The starting design is a nanobody that sits against a patch of helices and loops on methylated-DNA--protein-cysteine methyltransferase, a DNA repair protein.

Target sequence: MNNAYCYETQIGKIVIVENGTSITQLCFGEDIPKDVTILETDLLKEANKELEEYFRGKREKFDLSFDPQGTEFQKKVWKALQEIPYGKTYSYKNVAVNIGNEKACRAVGMANNKNPIPIFIPCHRVIGANGSLVGYAGGLDVKEKLLKIEKENSKG

Starting nanobody: QVQLVESGGALVQPGGSLRLSCAASGFTVRSYSMRWYRQAPGKEREWVAGIGRRIDVTSYEDSVKGRFTISRDDARNTVYLQMNSLKPEDTAVYYCAAARVDPRDPGKIIEYWGQGTQVTVSS

Structure prediction before any mutation:
Amino acid sequence: MNNAYCYETQIGKIVIVENGTSITQLCFGEDIPKDVTILETDLLKEANKELEEYFRGKREKFDLSFDPQGTEFQKKVWKALQEIPYGKTYSYKNVAVNIGNEKACRAVGMANNKNPIPIFIPCHRVIGANGSLVGYAGGLDVKEKLLKIEKENSKG
Amino acid sequence: QVQLVESGGALVQPGGSLRLSCAASGFTVRSYSMRWYRQAPGKEREWVAGIGRRIDVTSYEDSVKGRFTISRDDARNTVYLQMNSLKPEDTAVYYCAAARVDPRDPGKIIEYWGQGTQVTVSS
């Protein structure tokens, strides 16, 4: 049973999707994915509460279960993204190093761009080797805002 | 003092199996991505397999996929490479390596290497 609800945030409207136990998607905008029930469950309320805390600079880590759908390689990358410290940024090579295959840079970048749960899985913390901001599902202005929040509220 | 010590290299017949061990001291293997590389005579060192930092994410070079398995034993602070269905082209010196992004300076990679262990596959 997949449930979704639309929330207003300081980056605009978003839709959060859950499968009964875990968050599975975060979509920018107000469009509800196909084949879900529109229902604000207790899990979605908690997910939104934690997002509000994040945007206020009062939360660095999410206490939520994530179940993103994808290939086994994509899931490996998405797990490694969750290890990137709040307020820091990694290159695609950095992520490839941490998954134990430093030659997979391009494939890591592809997987990062396919992240179905942005913000919660911090693909915004990955930038180009020269510091350039490269692609983001919510747009580069959202990516810059997320990074600014984290920089201004990190303790180091 | 950081050290990686490989063991288990041997001479085996084609189709045989070996398990390589890489014992670490001076750091915790779970805190690093751990890798196996190999270098055949006259060839460049190539990546073989890796296991991710703090998570059990594994990956393999295509020619060993399905035959080799990397694993980590936190209690013994050791990484293994189980090698099955060995072929003559698997003959090489096998190196254990540890790497991670320096969390204080992501532009730096902290990296350690072992001395290597010889695997020879011949009839």
């Amino acid at each position: 049973m997949n449930n979704a609800y639309c929330y207003e945030t300081q980056i605009g409207k978003i839709v959060i999707v859950e499968n009964g136990t875990s968050i599975t998607q975060l979509c920018f905008g107000e469009d509800i994915p196909k084949d879900v029930t529109i229902l604000e469950t207790d899990l979605l309320k908690e997910a939104n509460k934690e997002l509000e805390e994040y945007f206020r600079g009062k939360r660095e880590k999410f206490d939520l279960s994530f179940d993103p759908q994808g290939t086994e390689f994509q899931k490996k990358v998405w797990k490694a993204l969750q290890e990137i410290p709040y307020g820091k940024t990694y290159s695609y090579k950095n992520v490839a190093v941490n998954i134990g295959n430093e030659k997979a840079c391009r494939a890591v970048g592809m997987a990062n761009n396919k992240n179905p749960i942005p913000i919660f899985i911090p693909c915004h913390r990955v930038i180009g080797a020269n510091g350039s901001l490269v692609g983001y599902a919510g747009g580069l202005d959202v990516k810059e805002k997320l990074l600014k929040i984290e920089k201004e509220n990190s303790k180091g | 003092q950081v050290q990686l010590v490989e063991s288990g290299g041997a001479l085996v017949q084609p189709g045989g199996s070996l398990r390589l061990s890489c014992a670490a001291s001076g750091f915790t293997v779970r805190s690093y991505s751990m890798r196996w590389y190999r270098q055949a005579p006259g060839k460049e060192r190539e990546w073989v397999a890796g296991i991710g930092r703090r998570i059990d994410v594994t990956s393999y070079e295509d020619s060993v996929k399905g035959r080799f398995t990397i694993s980590r034993d936190d209690a013994r602070n050791t990484v293994y490479l189980q090698m099955n269905s060995l072929k003559p082209e698997d003959t090489a010196v096998y190196y254990c390596a540890a790497a991670r992004v320096d969390p204080r300076d992501p532009g730096k990679i902290i990296e350690y290497w072992g001395q290597g262990t010889q695997v020879t596959v011949s009839s």

Residues are numbered sequentially along each chain, without an antibody scheme. The site centres on the target stretch from Val97 to Glu102, which meets Ser33 and Arg35 of the binder's CDR1 and framework residues Tyr37 and Trp47. CDR2 lies along target Lys76, Lys79 and Glu83, with binder Arg53 and Arg54 forming salt bridges to the glutamate. CDR3 sets Val101, Pro106 and Ile109 against a surface formed by target Tyr90, Asn94 and Val97. All structures and outcomes here are computed predictions, and none comes from an assay. Each round is compared with the baseline, the best design up to that point.

Round 1 tries P103Y+G107D, and the prediction is that the pair weakens binding. Binder Pro103 only grazes target Lys88, and binder Gly107 has no lasting contact. The variant cannot be placed reliably, and the old contacts do not explain the loss. Proline and glycine both have unusual backbone preferences, so replacing them may reshape CDR3.

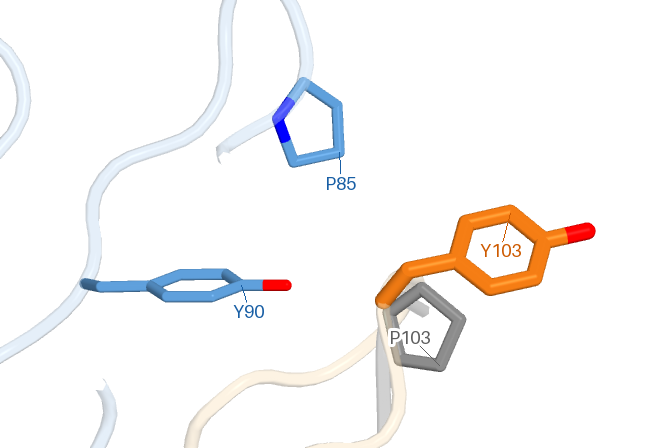
P103Y beside target Pro85 and Tyr90, with the old side chain gray, the new one orange and target residues blue. Here and below, any dashes link polar atoms that lie close in one sampled model; the text counts only contacts that most of the models share.

In round 2, the binder bearing P106A+I109Q is predicted to engage the target less tightly than the baseline does. Binder Pro106 rests against target Tyr90 and hydrogen-bonds through its backbone to Asn94, while binder Ile109 covers target Val97. The new contacts are uncertain, but alanine could loosen the loop, and polar glutamine is a less natural partner for valine.

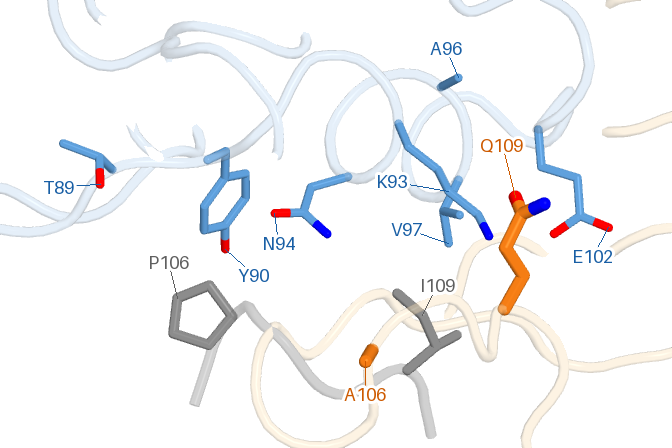
P106A+I109Q laid onto the earlier pose, near target Tyr90, Asn94 and Val97.

In the G52R+I109L variant of round 3, the modelled interaction is weakened. Binder Gly52 lies just within reach of target Asn98 and Ile99, where arginine may be too large. Leucine keeps position 109 hydrophobic but changes the shape offered to target Val97. No dependable pose emerges, and either substitution could be responsible.

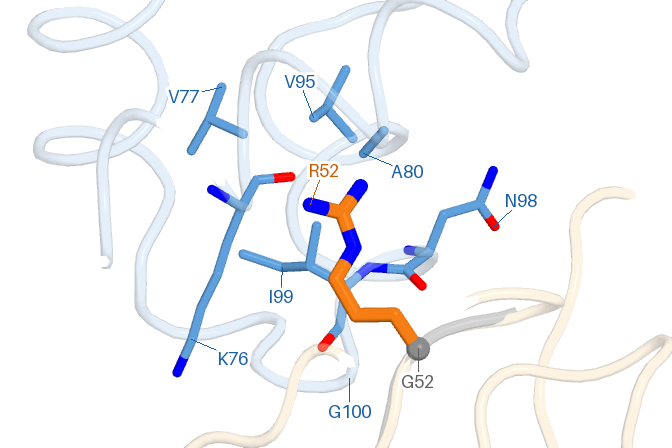
G52R laid onto the earlier pose, among target residues including Ala80, Asn98 and Ile99.

If the binder is given G52A+R104D, as in round 4, it is expected to bind the target better. Binder Ala52 now nestles against target Ile99, and their backbones share a hydrogen bond. Binder position 104 makes no stable contact before or after, and Arg53 loses its salt bridge to target Glu83. The contacts suggest that a methyl group fills a small gap, although the charge reversal may also contribute. Both substitutions enter the baseline.

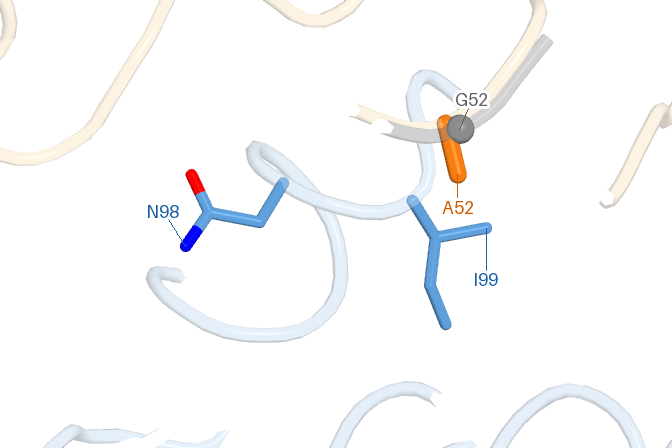
G52A beside target Asn98 and Ile99.

By the model's reckoning, the A52G+P106V variant of round 5 is a weaker binder than this new baseline. It removes the methyl group that meets target Ile99 and the proline ring that meets target Tyr90. Its placement is unresolved, but both substitutions give the backbone more freedom, which may make the loops costlier to order.

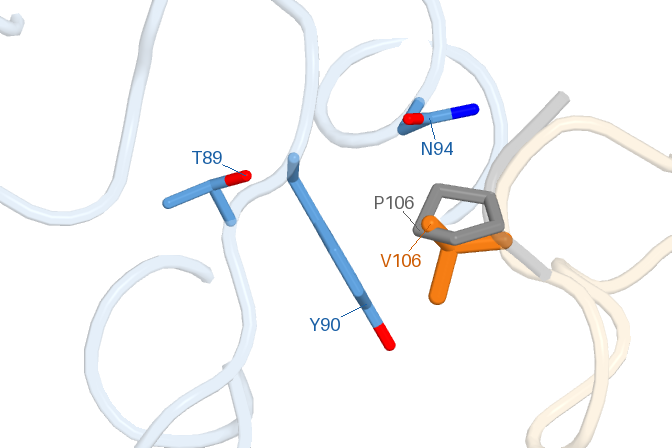
P106V near target Thr89, Tyr90 and Asn94.

For the R35W+R53S variant of round 6, the predicted affinity declines sharply. In the baseline, binder Arg35 hydrogen-bonds to the backbone of target Val97, lies against Gly100 and pairs with Glu102. Tryptophan is bulky and cannot supply that charge. Binder Arg53 holds target Asn98 through its backbone, as serine could in principle, so position 35 is the likelier cause, though there is no reliable pose to support this.

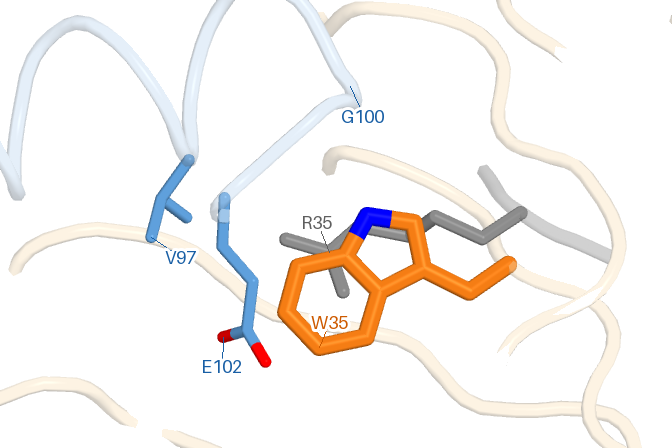
R35W facing target Val97, Gly100 and Glu102.

Round 7 brings R54E+R100P, and the expectation is that it greatly weakens binding. Binder Arg54 now only brushes target Glu83, and binder Arg100 is similarly marginal at target Val97 and Asn98. Such light contacts hardly explain the loss, and the variant's pose is uncertain. Glutamate may be repelled by Glu83, or proline may distort CDR3.

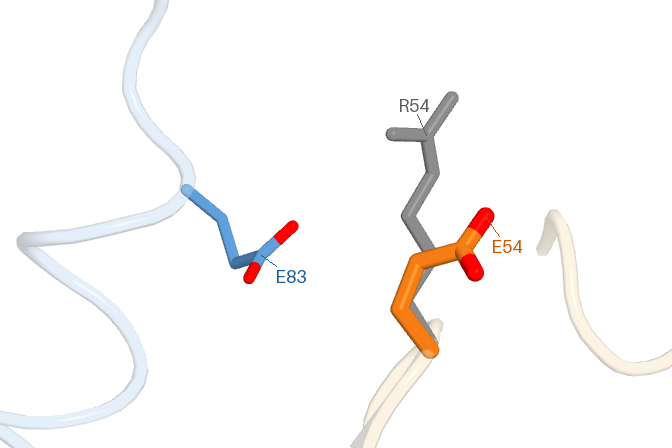
R54E laid onto the earlier pose, beside target Glu83.

The binder bearing A52G+I109V, in round 8, is computed to engage the target far less tightly than the baseline does. Each substitution removes a single carbon, one facing target Ile99 and the other target Val97. The variant finds no convincing position, which suggests that close hydrophobic fit matters at one or both sites.

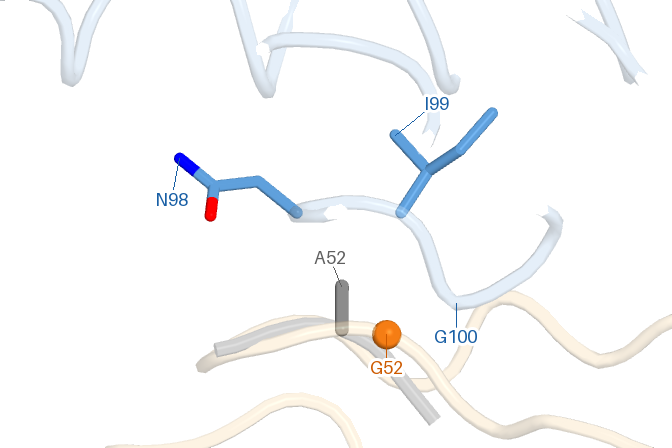
A52G alongside target Asn98, Ile99 and Gly100.

In the S33A+E111D variant of round 9, the predicted interaction is strengthened. Binder Ala33 still touches target Asn98, but the hydrogen bonds from binder Ser33 and Arg35 to the backbone of target Val97 both disappear. Neither Glu111 nor Asp111 of the binder holds a persistent contact. The contacts therefore leave the gain unexplained, though a methyl group may be easier to bury than a hydroxyl. Both substitutions are carried forward.

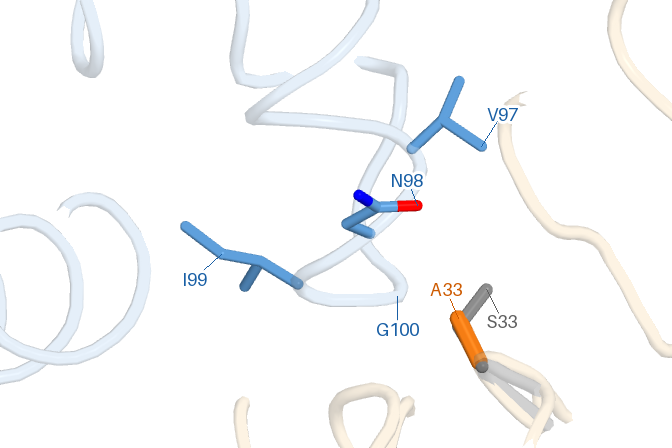
S33A next to the target stretch from Val97 to Gly100.

If the binder is given R35K+T58S, as in round 10, it is predicted to bind worse. Binder Lys35 keeps the contact with target Gly100 and the salt bridge to Glu102, and binder Ser58 keeps the backbone hydrogen bond to target Lys76. With the same partners retained, the cause is unclear. Arginine's flat guanidinium group may fit better, or threonine's branching may steady its strand.

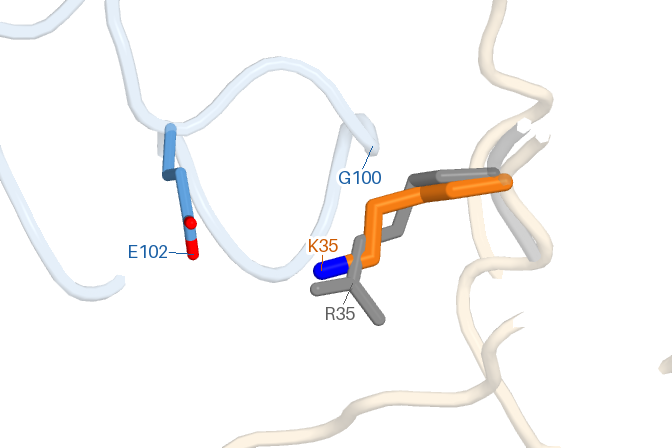
R35K facing target Gly100 and Glu102.

By the model's reckoning, the R35H+R53N variant of round 11 is a much weaker binder than the baseline. No trustworthy pose is found. Histidine is short and mostly neutral, so it probably cannot replace the salt bridge to target Glu102. Asparagine may also disturb the way binder position 53 lies against target Asn98.

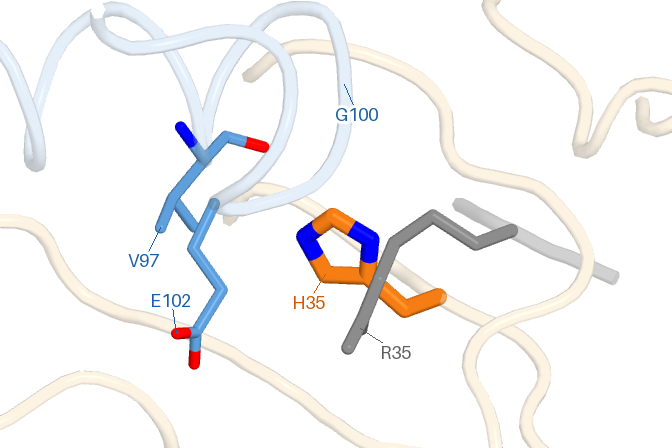
R35H near target Val97, Gly100 and Glu102.

For the R35Q+I55Y variant of round 12, the computed affinity falls steeply. Glutamine removes the positive charge opposite target Glu102. Binder Ile55 fits against target Lys79, Ala80 and Glu83, a helical surface that may not accommodate tyrosine's ring. The new arrangement is undetermined, and both substitutions could carry a cost.

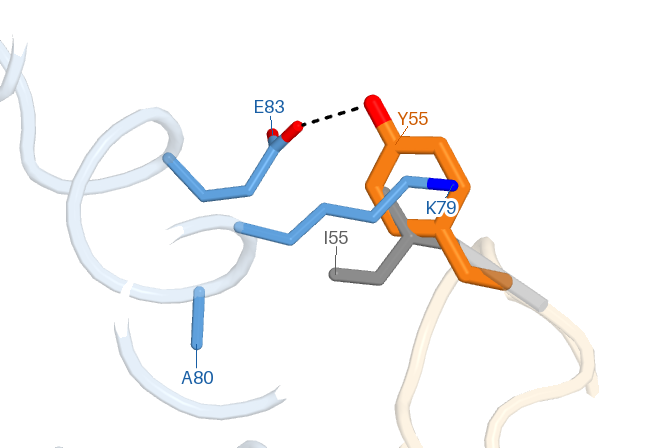
I55Y against target Lys79, Ala80 and Glu83.

Round 13 tests R53E+R100K, and the prediction is that it weakens binding severely. Lysine preserves the charge of binder Arg100, which only skims target Val97 and Asn98. Glutamate reverses the charge at binder position 53, which lies against target Asn98 and reaches target Glu83 in the starting design. Repulsion is plausible, but the variant's pose is too uncertain to show it.

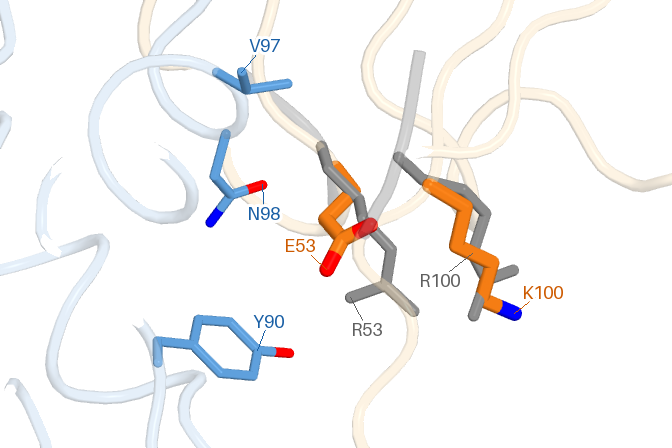
R53E+R100K with target Tyr90, Val97 and Asn98.

In round 14, the binder bearing A33W+P106T is expected to hold the target far less tightly than the baseline does. Binder Ala33 sits directly against target Asn98, probably leaving little room for an indole ring. Threonine may also shift the backbone through which binder Pro106 bonds to target Asn94. The variant has no well-defined placement.

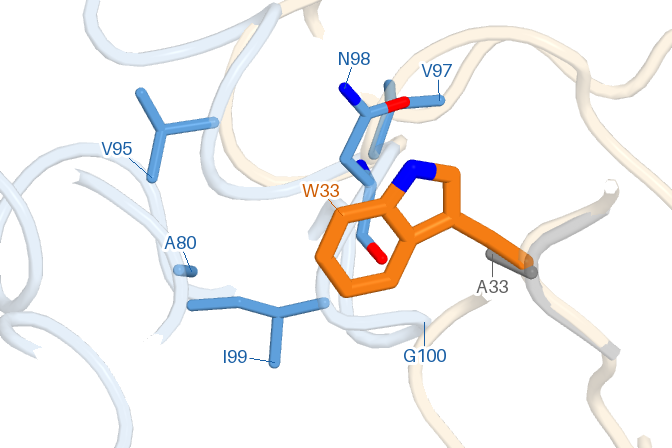
A33W laid onto the earlier pose, among target residues including Val97, Asn98 and Ile99.

In the R53A+R100W variant of round 15, the modelled interaction is strengthened. Binder Ala53 retains the backbone hydrogen bond with target Asn98, while binder Trp100 lies against that residue, which Arg100 only skims. Elsewhere, binder Trp47 gains contact with target Lys103, binder Pro103 settles against target Lys88, and binder Val101 adds a backbone hydrogen bond to target Tyr90. Trimming one side chain may make room for the broad ring of the other, although their effects are not separated. Both join the baseline.

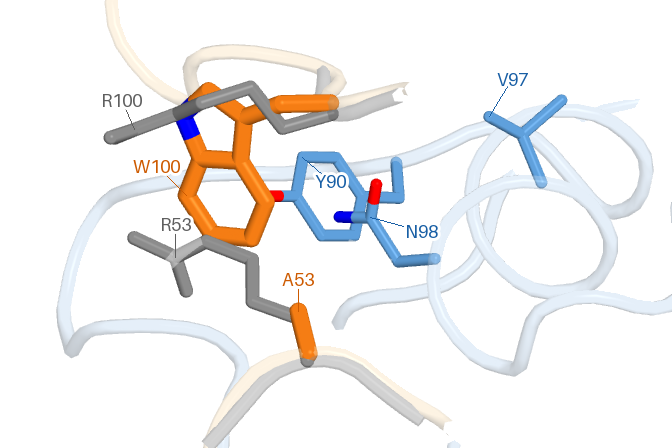
R53A+R100W with target Tyr90, Val97 and Asn98.

If the binder is given I55N+S59L, as in round 16, it is expected to bind much worse. Binder Leu59 reaches target Phe73, Lys76 and Ile99, whereas serine has only glancing contacts. However, binder Asn55 scarcely meets target Lys79, Ala80 and Glu83, and binder Trp47 loses target Lys103. The new hydrophobic contact apparently fails to compensate for those surrendered.

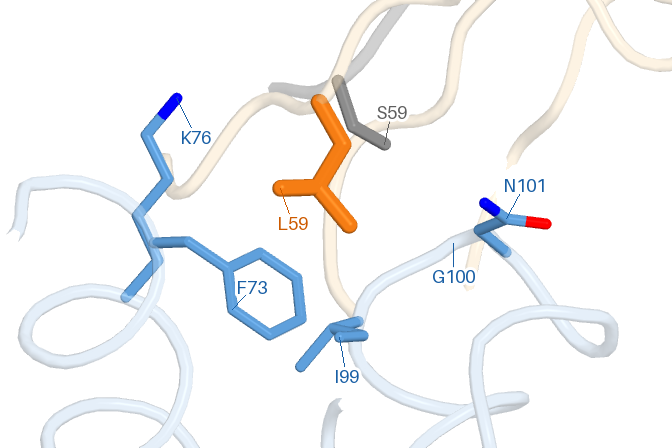
S59L near target Phe73, Lys76 and Ile99.

By the model's reckoning, the A52G+W100R variant of round 17 is a weaker binder than the baseline. Binder Gly52 loses the close fit and backbone hydrogen bond with target Ile99, and binder Arg100 leaves target Asn98. Binder Pro106 regains target Tyr90, but binder Val101 loses its hydrogen bonds to target Tyr90 and Asn98, and binder Trp47 parts from target Lys103. Together, the reversions seem to loosen the interface well beyond their own positions.

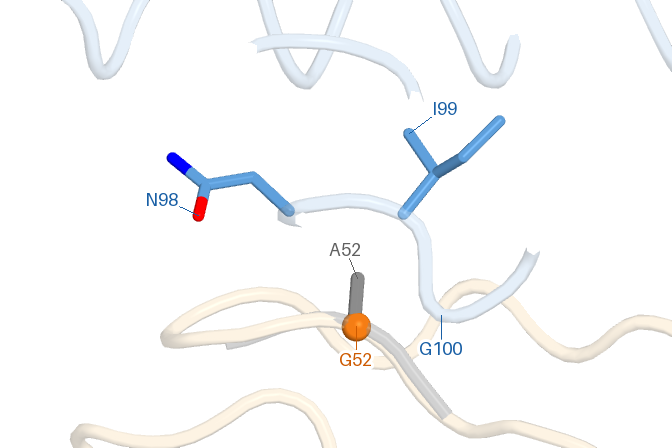
A52G beside target Asn98, Ile99 and Gly100.

The best design is that of round 15, which carries S33A+G52A+R53A+R100W+R104D+E111D. It is predicted to bind far better than the starting design, and its interface is modelled with confidence.

Final nanobody: QVQLVESGGALVQPGGSLRLSCAASGFTVRSYAMRWYRQAPGKEREWVAGIAARIDVTSYEDSVKGRFTISRDDARNTVYLQMNSLKPEDTAVYYCAAAWVDPDDPGKIIDYWGQGTQVTVSS

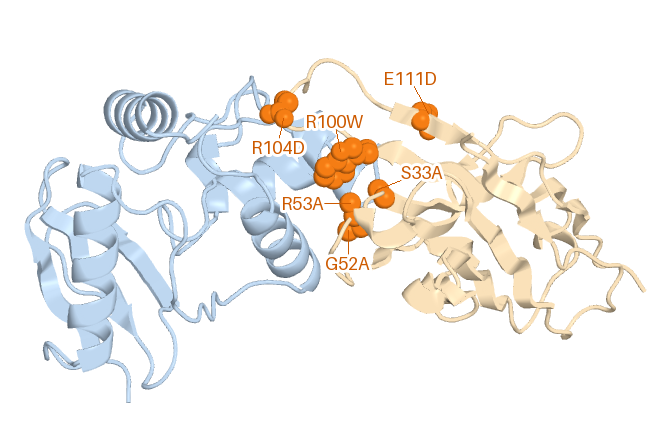
The whole final complex, with the target pale blue, the binder pale orange and side chains that differ from the start as orange spheres.

The predictions favor a binder that closely follows the target from Val97 to Glu102. Alanine suits binder positions 33, 52 and 53, with the latter two bonding backbone to backbone with target Ile99 and Asn98, respectively. Larger binder side chains surround them: Trp100 against target Asn98, Ile109 against target Val97, and Ile55 on the helix around target Ala80. Arginine is preferred at binder position 35, where it joins Tyr37 in holding target Glu102, while binder Trp47 lies along the same loop. Binder Val101, Pro103 and Pro106 secure CDR3 around target Tyr90 and Asn94. In the final model, binder Arg54 and Asp104 add salt bridges to target Glu83 and Lys88, respectively.

The predictions disfavor bulky residues at binder positions 33 and 52, glycine at 52, acidic residues at 53 or 54, and the tested replacements of Arg35, Ile55, Pro106 and Ile109. Because every substitution is tried with a partner, these preferences are inferences, best supported where a position gives the same result in different pairings.